Q: The target is a TfoX/Sxy family transcriptional regulator of competence genes from Pseudomonadota, with this sequence: MSVVSARELALDFAERIKTLGAISVSRFFGGAGLVVAGVQFGFVMKGSLYLRVNDKTRPNFEALGAAPFTYAGRTDKVTVATYYEAPCDVVDDPDELGRWANEAHCAALAARQRSRSAKRG

The starting binder is a nanobody, numbered sequentially along its chain: QVQLQESGGGLVQAGGSLRLSCAASGTTFSISDMGWYRQAPGKERELVAGINTIGTAIYADSVKSRFTISRDNAKNTVYLQMNSLKPEDTAVYYCAALDRYGDGPSYWGQGTQVTVSS

This is the structural model for those sequences.
Amino acid sequence: MSVVSARELALDFAERIKTLGAISVSRFFGGAGLVVAGVQFGFVMKGSLYLRVNDKTRPNFEALGAAPFTYAGRTDKVTVATYYEAPCDVVDDPDELGRWANEAHCAALAARQRSRSAKRG
Amino acid sequence: QVQLQESGGGLVQAGGSLRLSCAASGTTFSISDMGWYRQAPGKERELVAGINTIGTAIYADSVKSRFTISRDNAKNTVYLQMNSLKPEDTAVYYCAALDRYGDGPSYWGQGTQVTVSS
Repeated sequence: MSVVSARELALDFAERIKTLGAISVSRFFGGAGLVVAGVQFGFVMKGSLYLRVNDKTRPNFEALGAAPFTYAGRTDKVTVATYYEAPCDVVDDPDELGRWANEAHCAALAARQRSRSAKRG
Repeated sequence: QVQLQESGGGLVQAGGSLRLSCAASGTTFSISDMGWYRQAPGKERELVAGINTIGTAIYADSVKSRFTISRDNAKNTVYLQMNSLKPEDTAVYYCAALDRYGDGPSYWGQGTQVTVSS
């Protein structure tokens, strides 16, 4: 079985997520971002889906054993705790995938508002 | 090829703020994911914040809510606003243009020193 690119897998997720309308795919740090109306709510990297979290949703990921995205350079790991790997039980269940993706989109919208305020600097 | 030049570093008291700038030359700025990295003495260089071409930002957990990355395509410049600075933020800060996941950035600036006194 051939290796699926981050873009191809992201397009597959975009077709499978029914709760958000049209999802587009963008380049994101060597992976592929999932974007609705200019707001990225998740990304695919190295075969895994990562979803945006906030303080309300993060415990749900942790309860299922999901870990935050970790950038691994040559010698160090850096944790990016605003994105968590989607649990496989969620990825495999279309209704759950849609629900968790919708929550990720809400978290991303809130973060966009903070970023717009910071750009006035 | 991309050239990156950082500015805005310096000495600041804990609790203070600094704004770093990274001027990019070349036509690849608008299509490059950009990042700020830092290297403290005796430590490896680590990601601080990244921003993709559509403005989506990521932050290391240690700096989230205190630092804000942004980009200005008209000026070919990426910024790092650093608020509520702590002594552990002391490092050389590097601007980088990122190409591929897992390979690290393809282009680096020369670095700007940030020193936070207690």

A: None of these binders has been made or tested, so all structures and outcomes here are computed predictions.

Q: The first step changes D to E at position 33 and I to L at position 58. Binder D33, in CDR1, forms a salt bridge with target R27, touches target F29 and hydrogen bonds to its backbone. Binder I58, in CDR2, nestles among target F28, F29, V80 and Y83. Does the pair impair binding?

A: Yes, predicted binding is severely impaired, and the starting design remains the current lead. No reliable pose emerges. Both sites may be sensitive to shape, but this step cannot separate them.

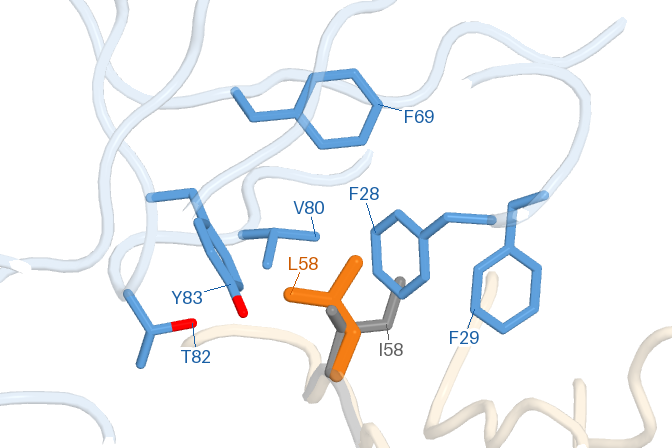
I to L at position 58, overlaid on the lead's pose near target F28, F29, V80 and Y83, with the old side chain gray, the new one orange and target residues blue. The close-ups each come from a single predicted structure, whose polar contacts are dashed; only those that persist from model to model count as bonds in the text.

Q: Does D to N at position 33 alone, beside target R27 and F29, help or hurt?

A: It hurts badly in the prediction, leaving the binder's placement uncertain. Asparagine is about the size of aspartate but neutral, which suggests that the charge facing target R27 matters.

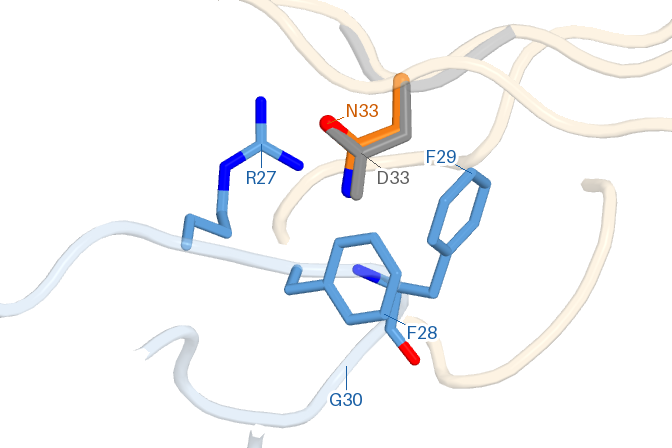
D to N at position 33, overlaid on the lead's pose near target R27 and F29.

Q: Binder L98, in CDR3, rests against target F29. Is L to W at position 98 a gain-of-affinity mutation?

A: Yes, predicted affinity improves greatly, and this becomes the current lead. W98 keeps the contact with target F29, hydrogen bonds to target Y71 and makes a backbone hydrogen bond to target R27. Binder N52 now reaches target F29 too. The larger ring probably fills this aromatic patch better.

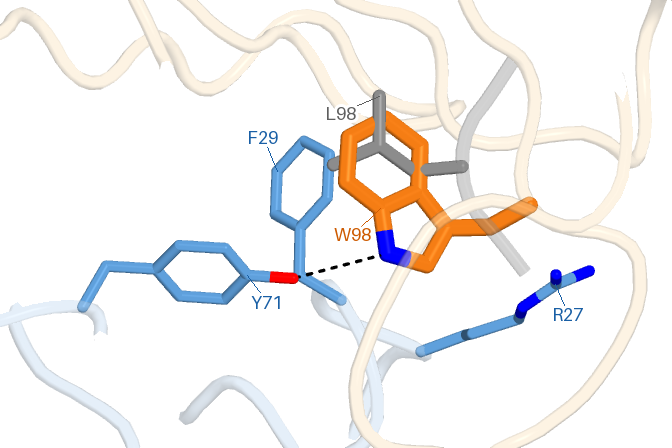
L to W at position 98, with target R27, F29 and Y71.

Q: With binder W98 engaging those three target residues, does W to M at position 98 weaken or strengthen the grip?

A: It weakens the modelled grip sharply, so W98 stays. Methionine still touches target F29, but both hydrogen bonds go, as does binder N52's contact with F29. Binder E44 gains a contact with target T75. A slim, flexible chain seems a poor substitute for the broad ring.

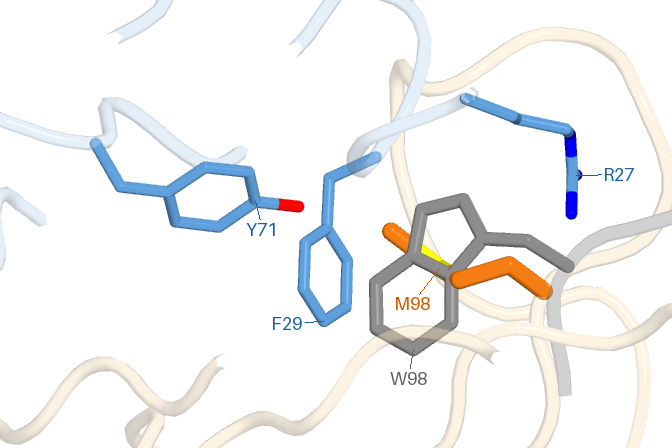
W to M at position 98, with target R27, F29 and Y71.

Q: In the binder's CDR3, R100 only grazes target R27, and G104 grazes target Y71. Were the binder to carry R to E at position 100 and G to E at position 104, how would it fare?

A: It is predicted to fare better, and both mutations are carried forward. E104 lies against target R74 in a salt bridge, while E100 still hardly meets target R27. Binder Y37 gains a hydrogen bond to target Y71, and binder D99 and G102 gain backbone bonds to target R27 and G30, respectively. A more acidic loop plausibly suits the nearby arginines, though neither mutation can take sole credit.

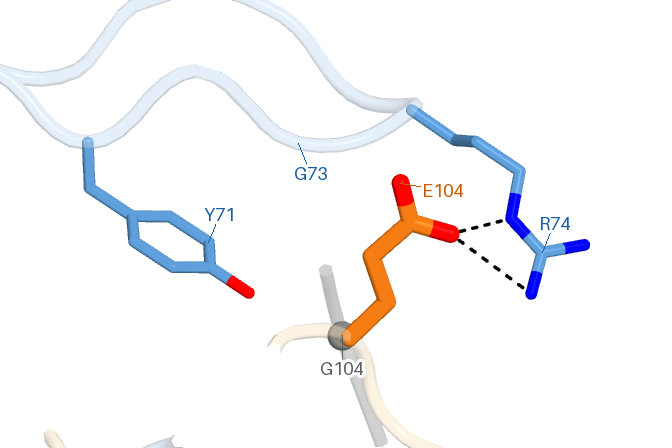
G to E at position 104, with target Y71, G73 and R74.

Q: Binder N52, in CDR2, hydrogen bonds to the backbone of target R27 and leans on target F28. Does N to G at position 52 impair binding?

A: Yes, predicted binding is impaired, and the lead keeps N52. Glycine only skims target F28 and F29. Binder D33 also loses its packing against target R27, and binder I58 against target F29, so the asparagine may help seat its neighbours in this design.

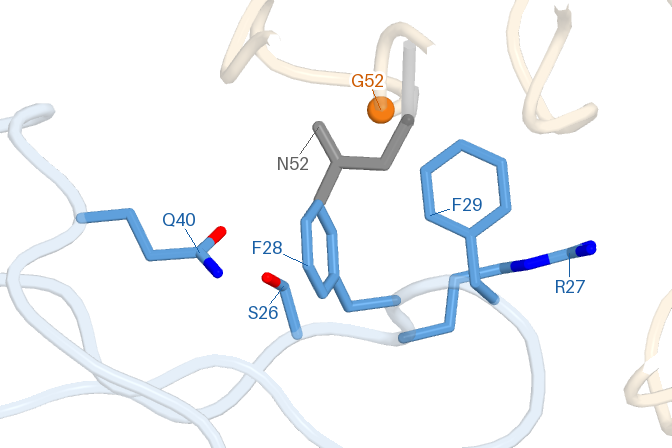
N to G at position 52, with target R27, F28 and F29.

Q: Next come S to R at position 32 and N to W at position 52. Binder S32 just brushes target R27, while N52 meets target R27 and F28. Does this help or hurt?

A: It is predicted to hurt greatly, with no dependable pose. Tryptophan may crowd the site, or the new arginine may repel target R27; either or both could be responsible.

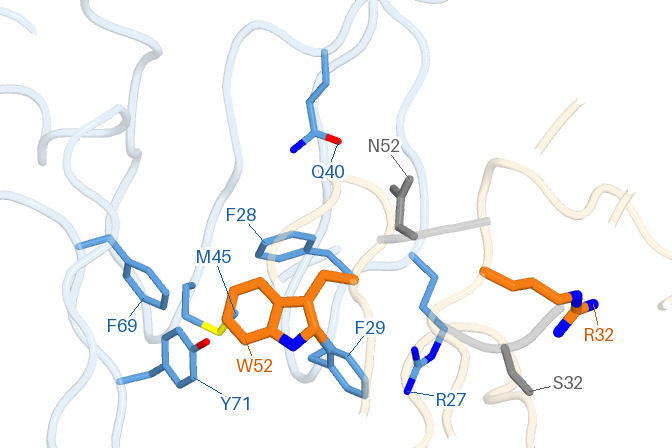
N to W at position 52 and S to R at position 32, with target R27, F28, F29 and Q40.

Q: Binder I54, in CDR2, touches target V35, and binder W98 now engages target R27 and F29. Do I to N at position 54 and W to V at position 98 bring a gain in affinity?

A: No, predicted affinity falls steeply, and the binder cannot be placed with confidence. Both mutations remove nonpolar surface. Losing the ring is a plausible cause given the methionine result, but position 54 may contribute.

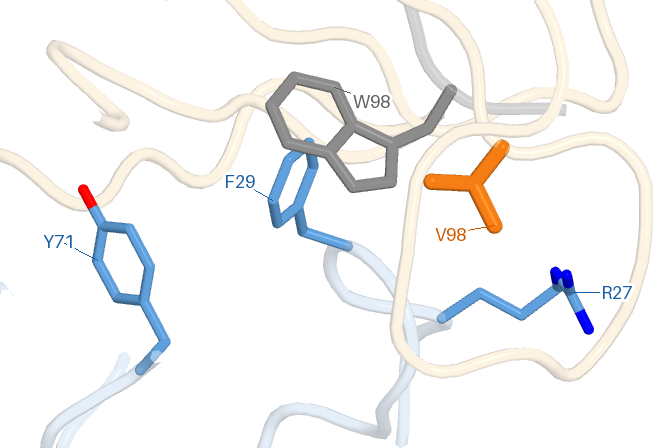
W to V at position 98, with target R27, F29 and Y71.

Q: Binder T56, in CDR2, lies against target F28 and Q40 and hydrogen bonds to Q40, while binder E100 grazes target R27. Do T to V at position 56 and E to L at position 100 weaken or strengthen the grip?

A: They greatly weaken the predicted grip. V56 keeps only its packing with target Q40, and L100 stays peripheral. Binder D33 loses its salt bridge to target R27 and binder I58 loses target Y83, although binder K64 is no longer near the like charge of target R58. The missing hydroxyl, the missing acid or both may be to blame.

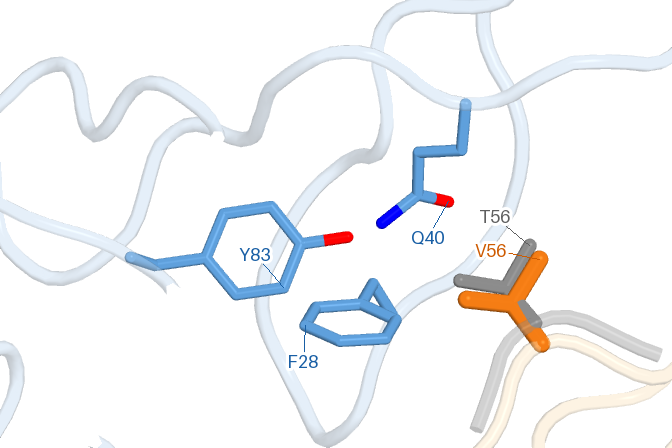
T to V at position 56, with target F28, Q40 and Y83.

Q: Were the current lead, with its more acidic CDR3, to carry W to M at position 98, where the tryptophan meets target R27 and F29, how would it fare?

A: Far worse, by the prediction, this time without a trustworthy pose. The added glutamates apparently cannot make up for the ring.

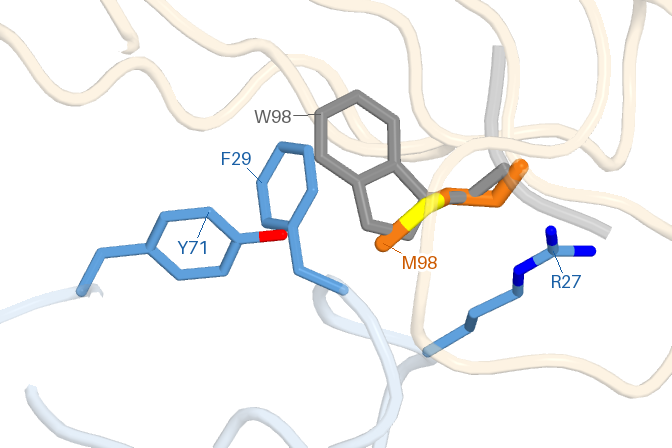
W to M at position 98, overlaid on the lead's pose near target R27, F29 and Y71.

Q: Binder D33 sits against target R27 and F29, with its salt bridge and hydrogen bond. Does D to W at position 33 impair binding?

A: Yes, computed binding suffers heavily, and no convincing complex forms. Tryptophan removes the charge and is probably too bulky here.

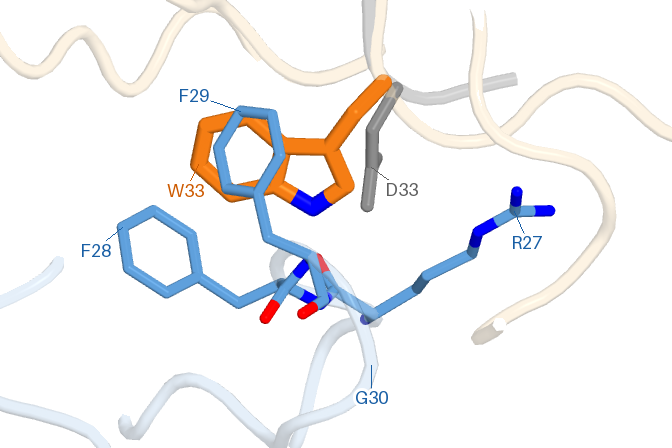
D to W at position 33, overlaid on the lead's pose near target R27 and F29.

Q: D to G at position 33 removes that same side chain, and I to H at position 58 replaces the one among target F28, F29, V80 and Y83. Together, do they help or hurt?

A: They hurt predicted binding a great deal, and the pose is unresolved. The pair likely disturbs both a charge pairing and a nonpolar patch, in unknown shares.

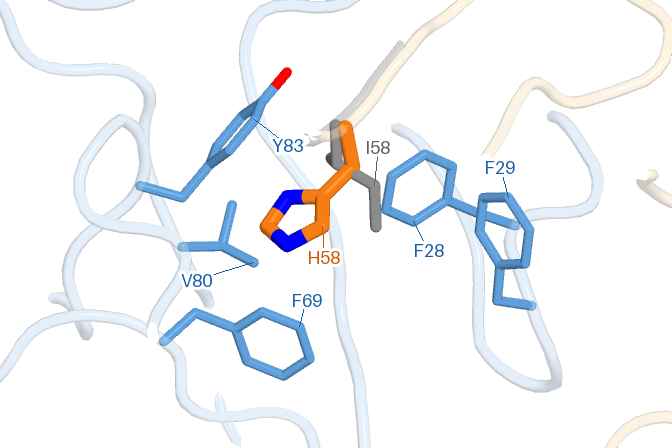
I to H at position 58, overlaid on the lead's pose near target F28, F29, V80 and Y83.

Q: Binder G50, in CDR2, scarcely reaches target F29, and binder I54 touches target V35. Do G to P at position 50 and I to L at position 54 raise affinity?

A: No, expected affinity is much lower, with no reliable pose to inspect. Proline could distort the backbone, or leucine could fit target V35 less well.

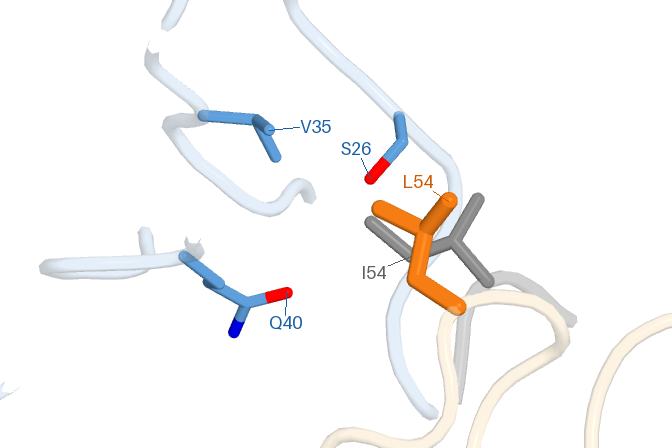
I to L at position 54, with target S26, V35 and Q40.

Q: Does D to E at position 33 on its own, facing target R27 and F29, weaken or strengthen the grip?

A: It weakens the modelled grip, though less drastically than the other variants at this position. Glutamate keeps the salt bridge, hydrogen bond and packing, but its surroundings shift. Target R27 trades a hydrogen bond with binder I31 for bonds with binder S32 and E100, and binder E44 meets target R74. Binder Y37 and I58 lose packing against target Y71 and Y83, respectively. The charge appears suitable, but the extra length seems to carry a cost.

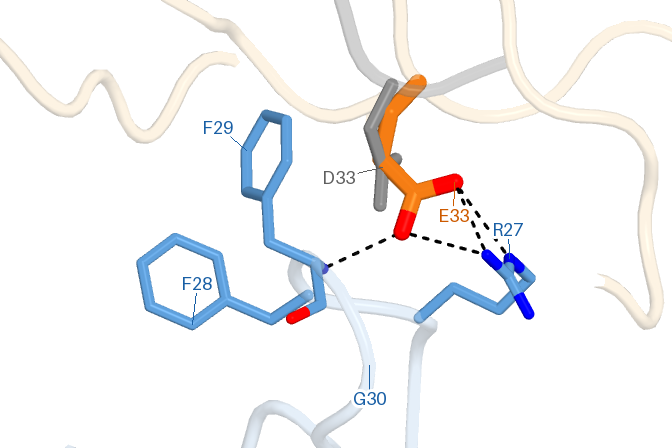
D to E at position 33, with target R27, F28, F29 and G30.

Q: Were the binder to carry only I to H at position 58, amid target F28, F29, V80 and Y83, how would it fare?

A: It is expected to fare far worse than the current lead. The binder adopts another pose, in which H58 merely brushes target F29. A flat, polar ring probably suits this hydrophobic patch poorly.

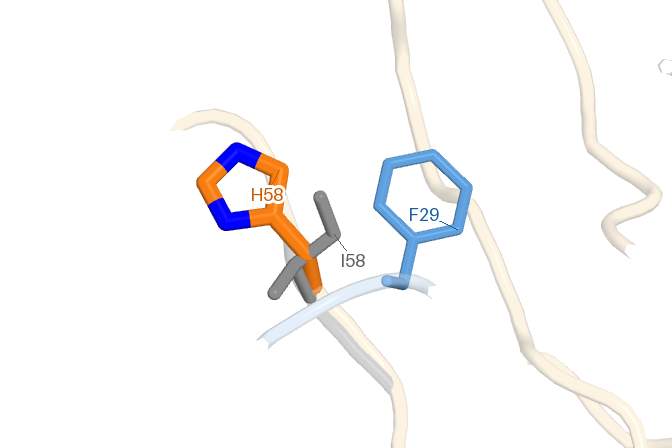
I to H at position 58, with the earlier binder overlaid on the variant's pose near target F29.

Q: Binder Y59, in CDR2, makes only glancing contact with target T79 and V80. Does Y to V at position 59 impair binding?

A: No, it improves predicted binding and joins the current lead. V59 is just as marginal to those target residues, and binder Y37 loses its packing against target Y71. The contacts do not explain the gain.

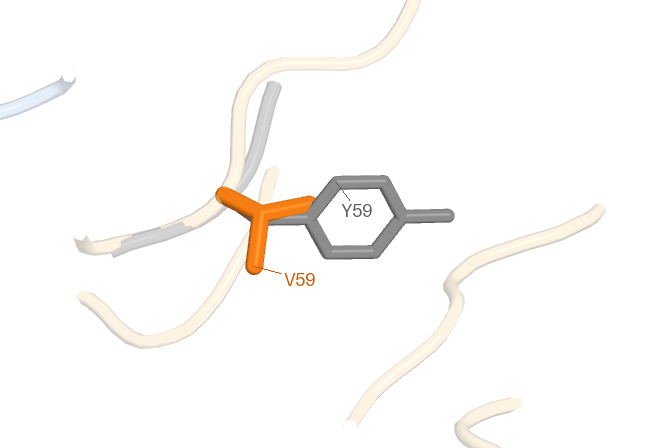
Y to V at position 59, with no target residue near enough to be drawn.

Q: In this lead, binder N52 hydrogen bonds to target Q40 as well as the backbone of target R27, and touches target F28. Does N to G at position 52 help or hurt here?

A: Neither; predicted binding is about the same, and N52 stays. Glycine skims target F28 and F29, and binder D33 loses packing against target R27. Binder T56 takes up a hydrogen bond to target Q40, and binder I58 keeps target F29, which may explain why the earlier penalty is absent.

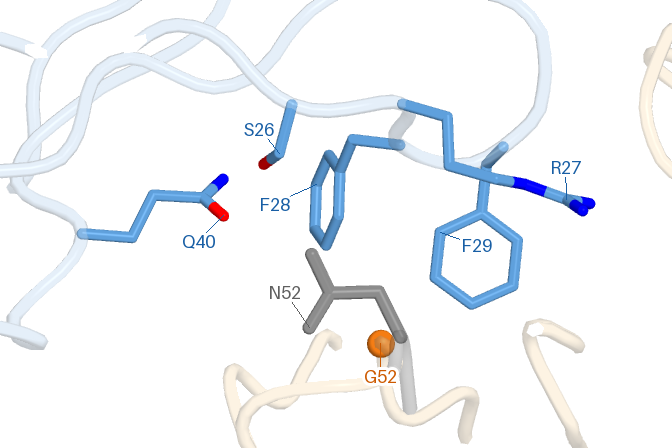
N to G at position 52, with target R27, F28, F29 and Q40.

Q: Binder D33 holds target R27 and F29, while binder A57, in CDR2, hardly reaches target Y83. Do D to G at position 33 and A to S at position 57 bring a gain in affinity?

A: No, computed affinity drops sharply. G33 only grazes target F29, and S57 remains at the fringe. Target R27 gains a contact with binder S32 and a salt bridge with binder E100, but loses its bond to binder I31. Binder N52 loses its bond to target Q40, while binder E46 leaves the like charge of target D76. A salt bridge from elsewhere seemingly cannot replace D33, though the serine's part is not isolated.

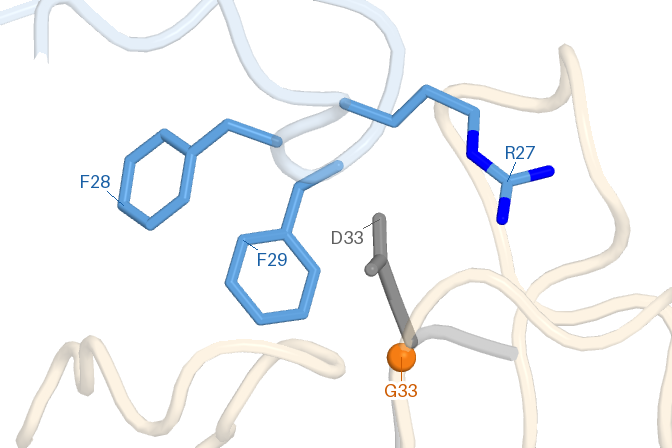
D to G at position 33, with target R27, F28 and F29.

Q: Binder S32 brushes target R27, next to the salt bridge from D33. Do S to D at position 32 and D to M at position 33 weaken or strengthen the grip?

A: They greatly weaken the predicted grip, so the lead stands. D32 forms its own salt bridge with target R27, and M33 lies against target F28 and F29. Binder L47 gains a contact with target F29, and binder D61 a bond to the backbone of target A81. Yet binder I31 and W98 lose their backbone bonds to target R27, suggesting that the acid's exact location matters.

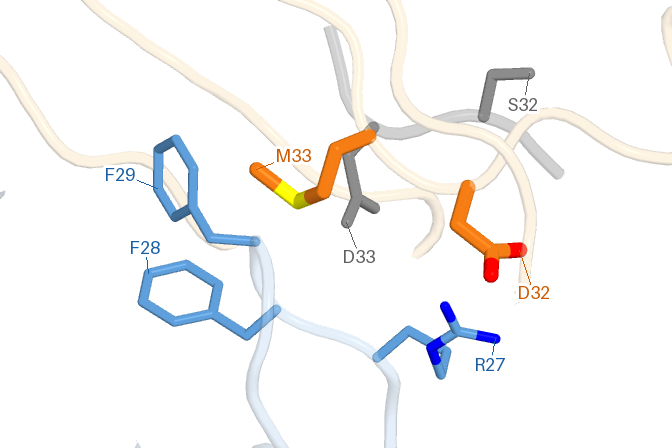
D to M at position 33 and S to D at position 32, with target R27, F28 and F29.

Q: Which design is best overall?

A: It carries Y to V at position 59, L to W at position 98, R to E at position 100 and G to E at position 104. It is predicted to bind far better than the start, with a confidently modelled interface: QVQLQESGGGLVQAGGSLRLSCAASGTTFSISDMGWYRQAPGKERELVAGINTIGTAIVADSVKSRFTISRDNAKNTVYLQMNSLKPEDTAVYYCAAWDEYGDEPSYWGQGTQVTVSS

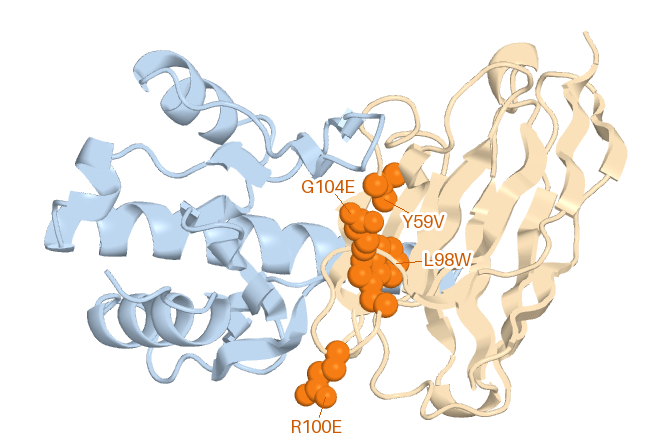
The whole final complex, with the target pale blue, the binder pale orange and side chains that differ from the start as orange spheres.

Q: What does this target want from a binder?

A: The predictions favor a binder built around target R27, F28 and F29. That means a short acid at binder position 33 to pair with R27, tryptophan at 98 against F29, and a branched hydrophobic side chain, isoleucine, at 58 among target F28, F29, V80 and Y83. Binder I54 and T56 appear to support this core, though neither is changed alone, and the value of N52 depends on context.

They also favor glutamates at binder positions 100 and 104, taken together, although the salt bridge from E104 to target R74 is absent from the final interface. Valine at 59 is favored for unclear reasons.

The predictions argue against neutralizing, lengthening or moving the acid at binder position 33, shrinking the side chain at 98, or putting histidine at 58. Proline at 50 and bulk at 52 are also suspect, though each appears only alongside another mutation.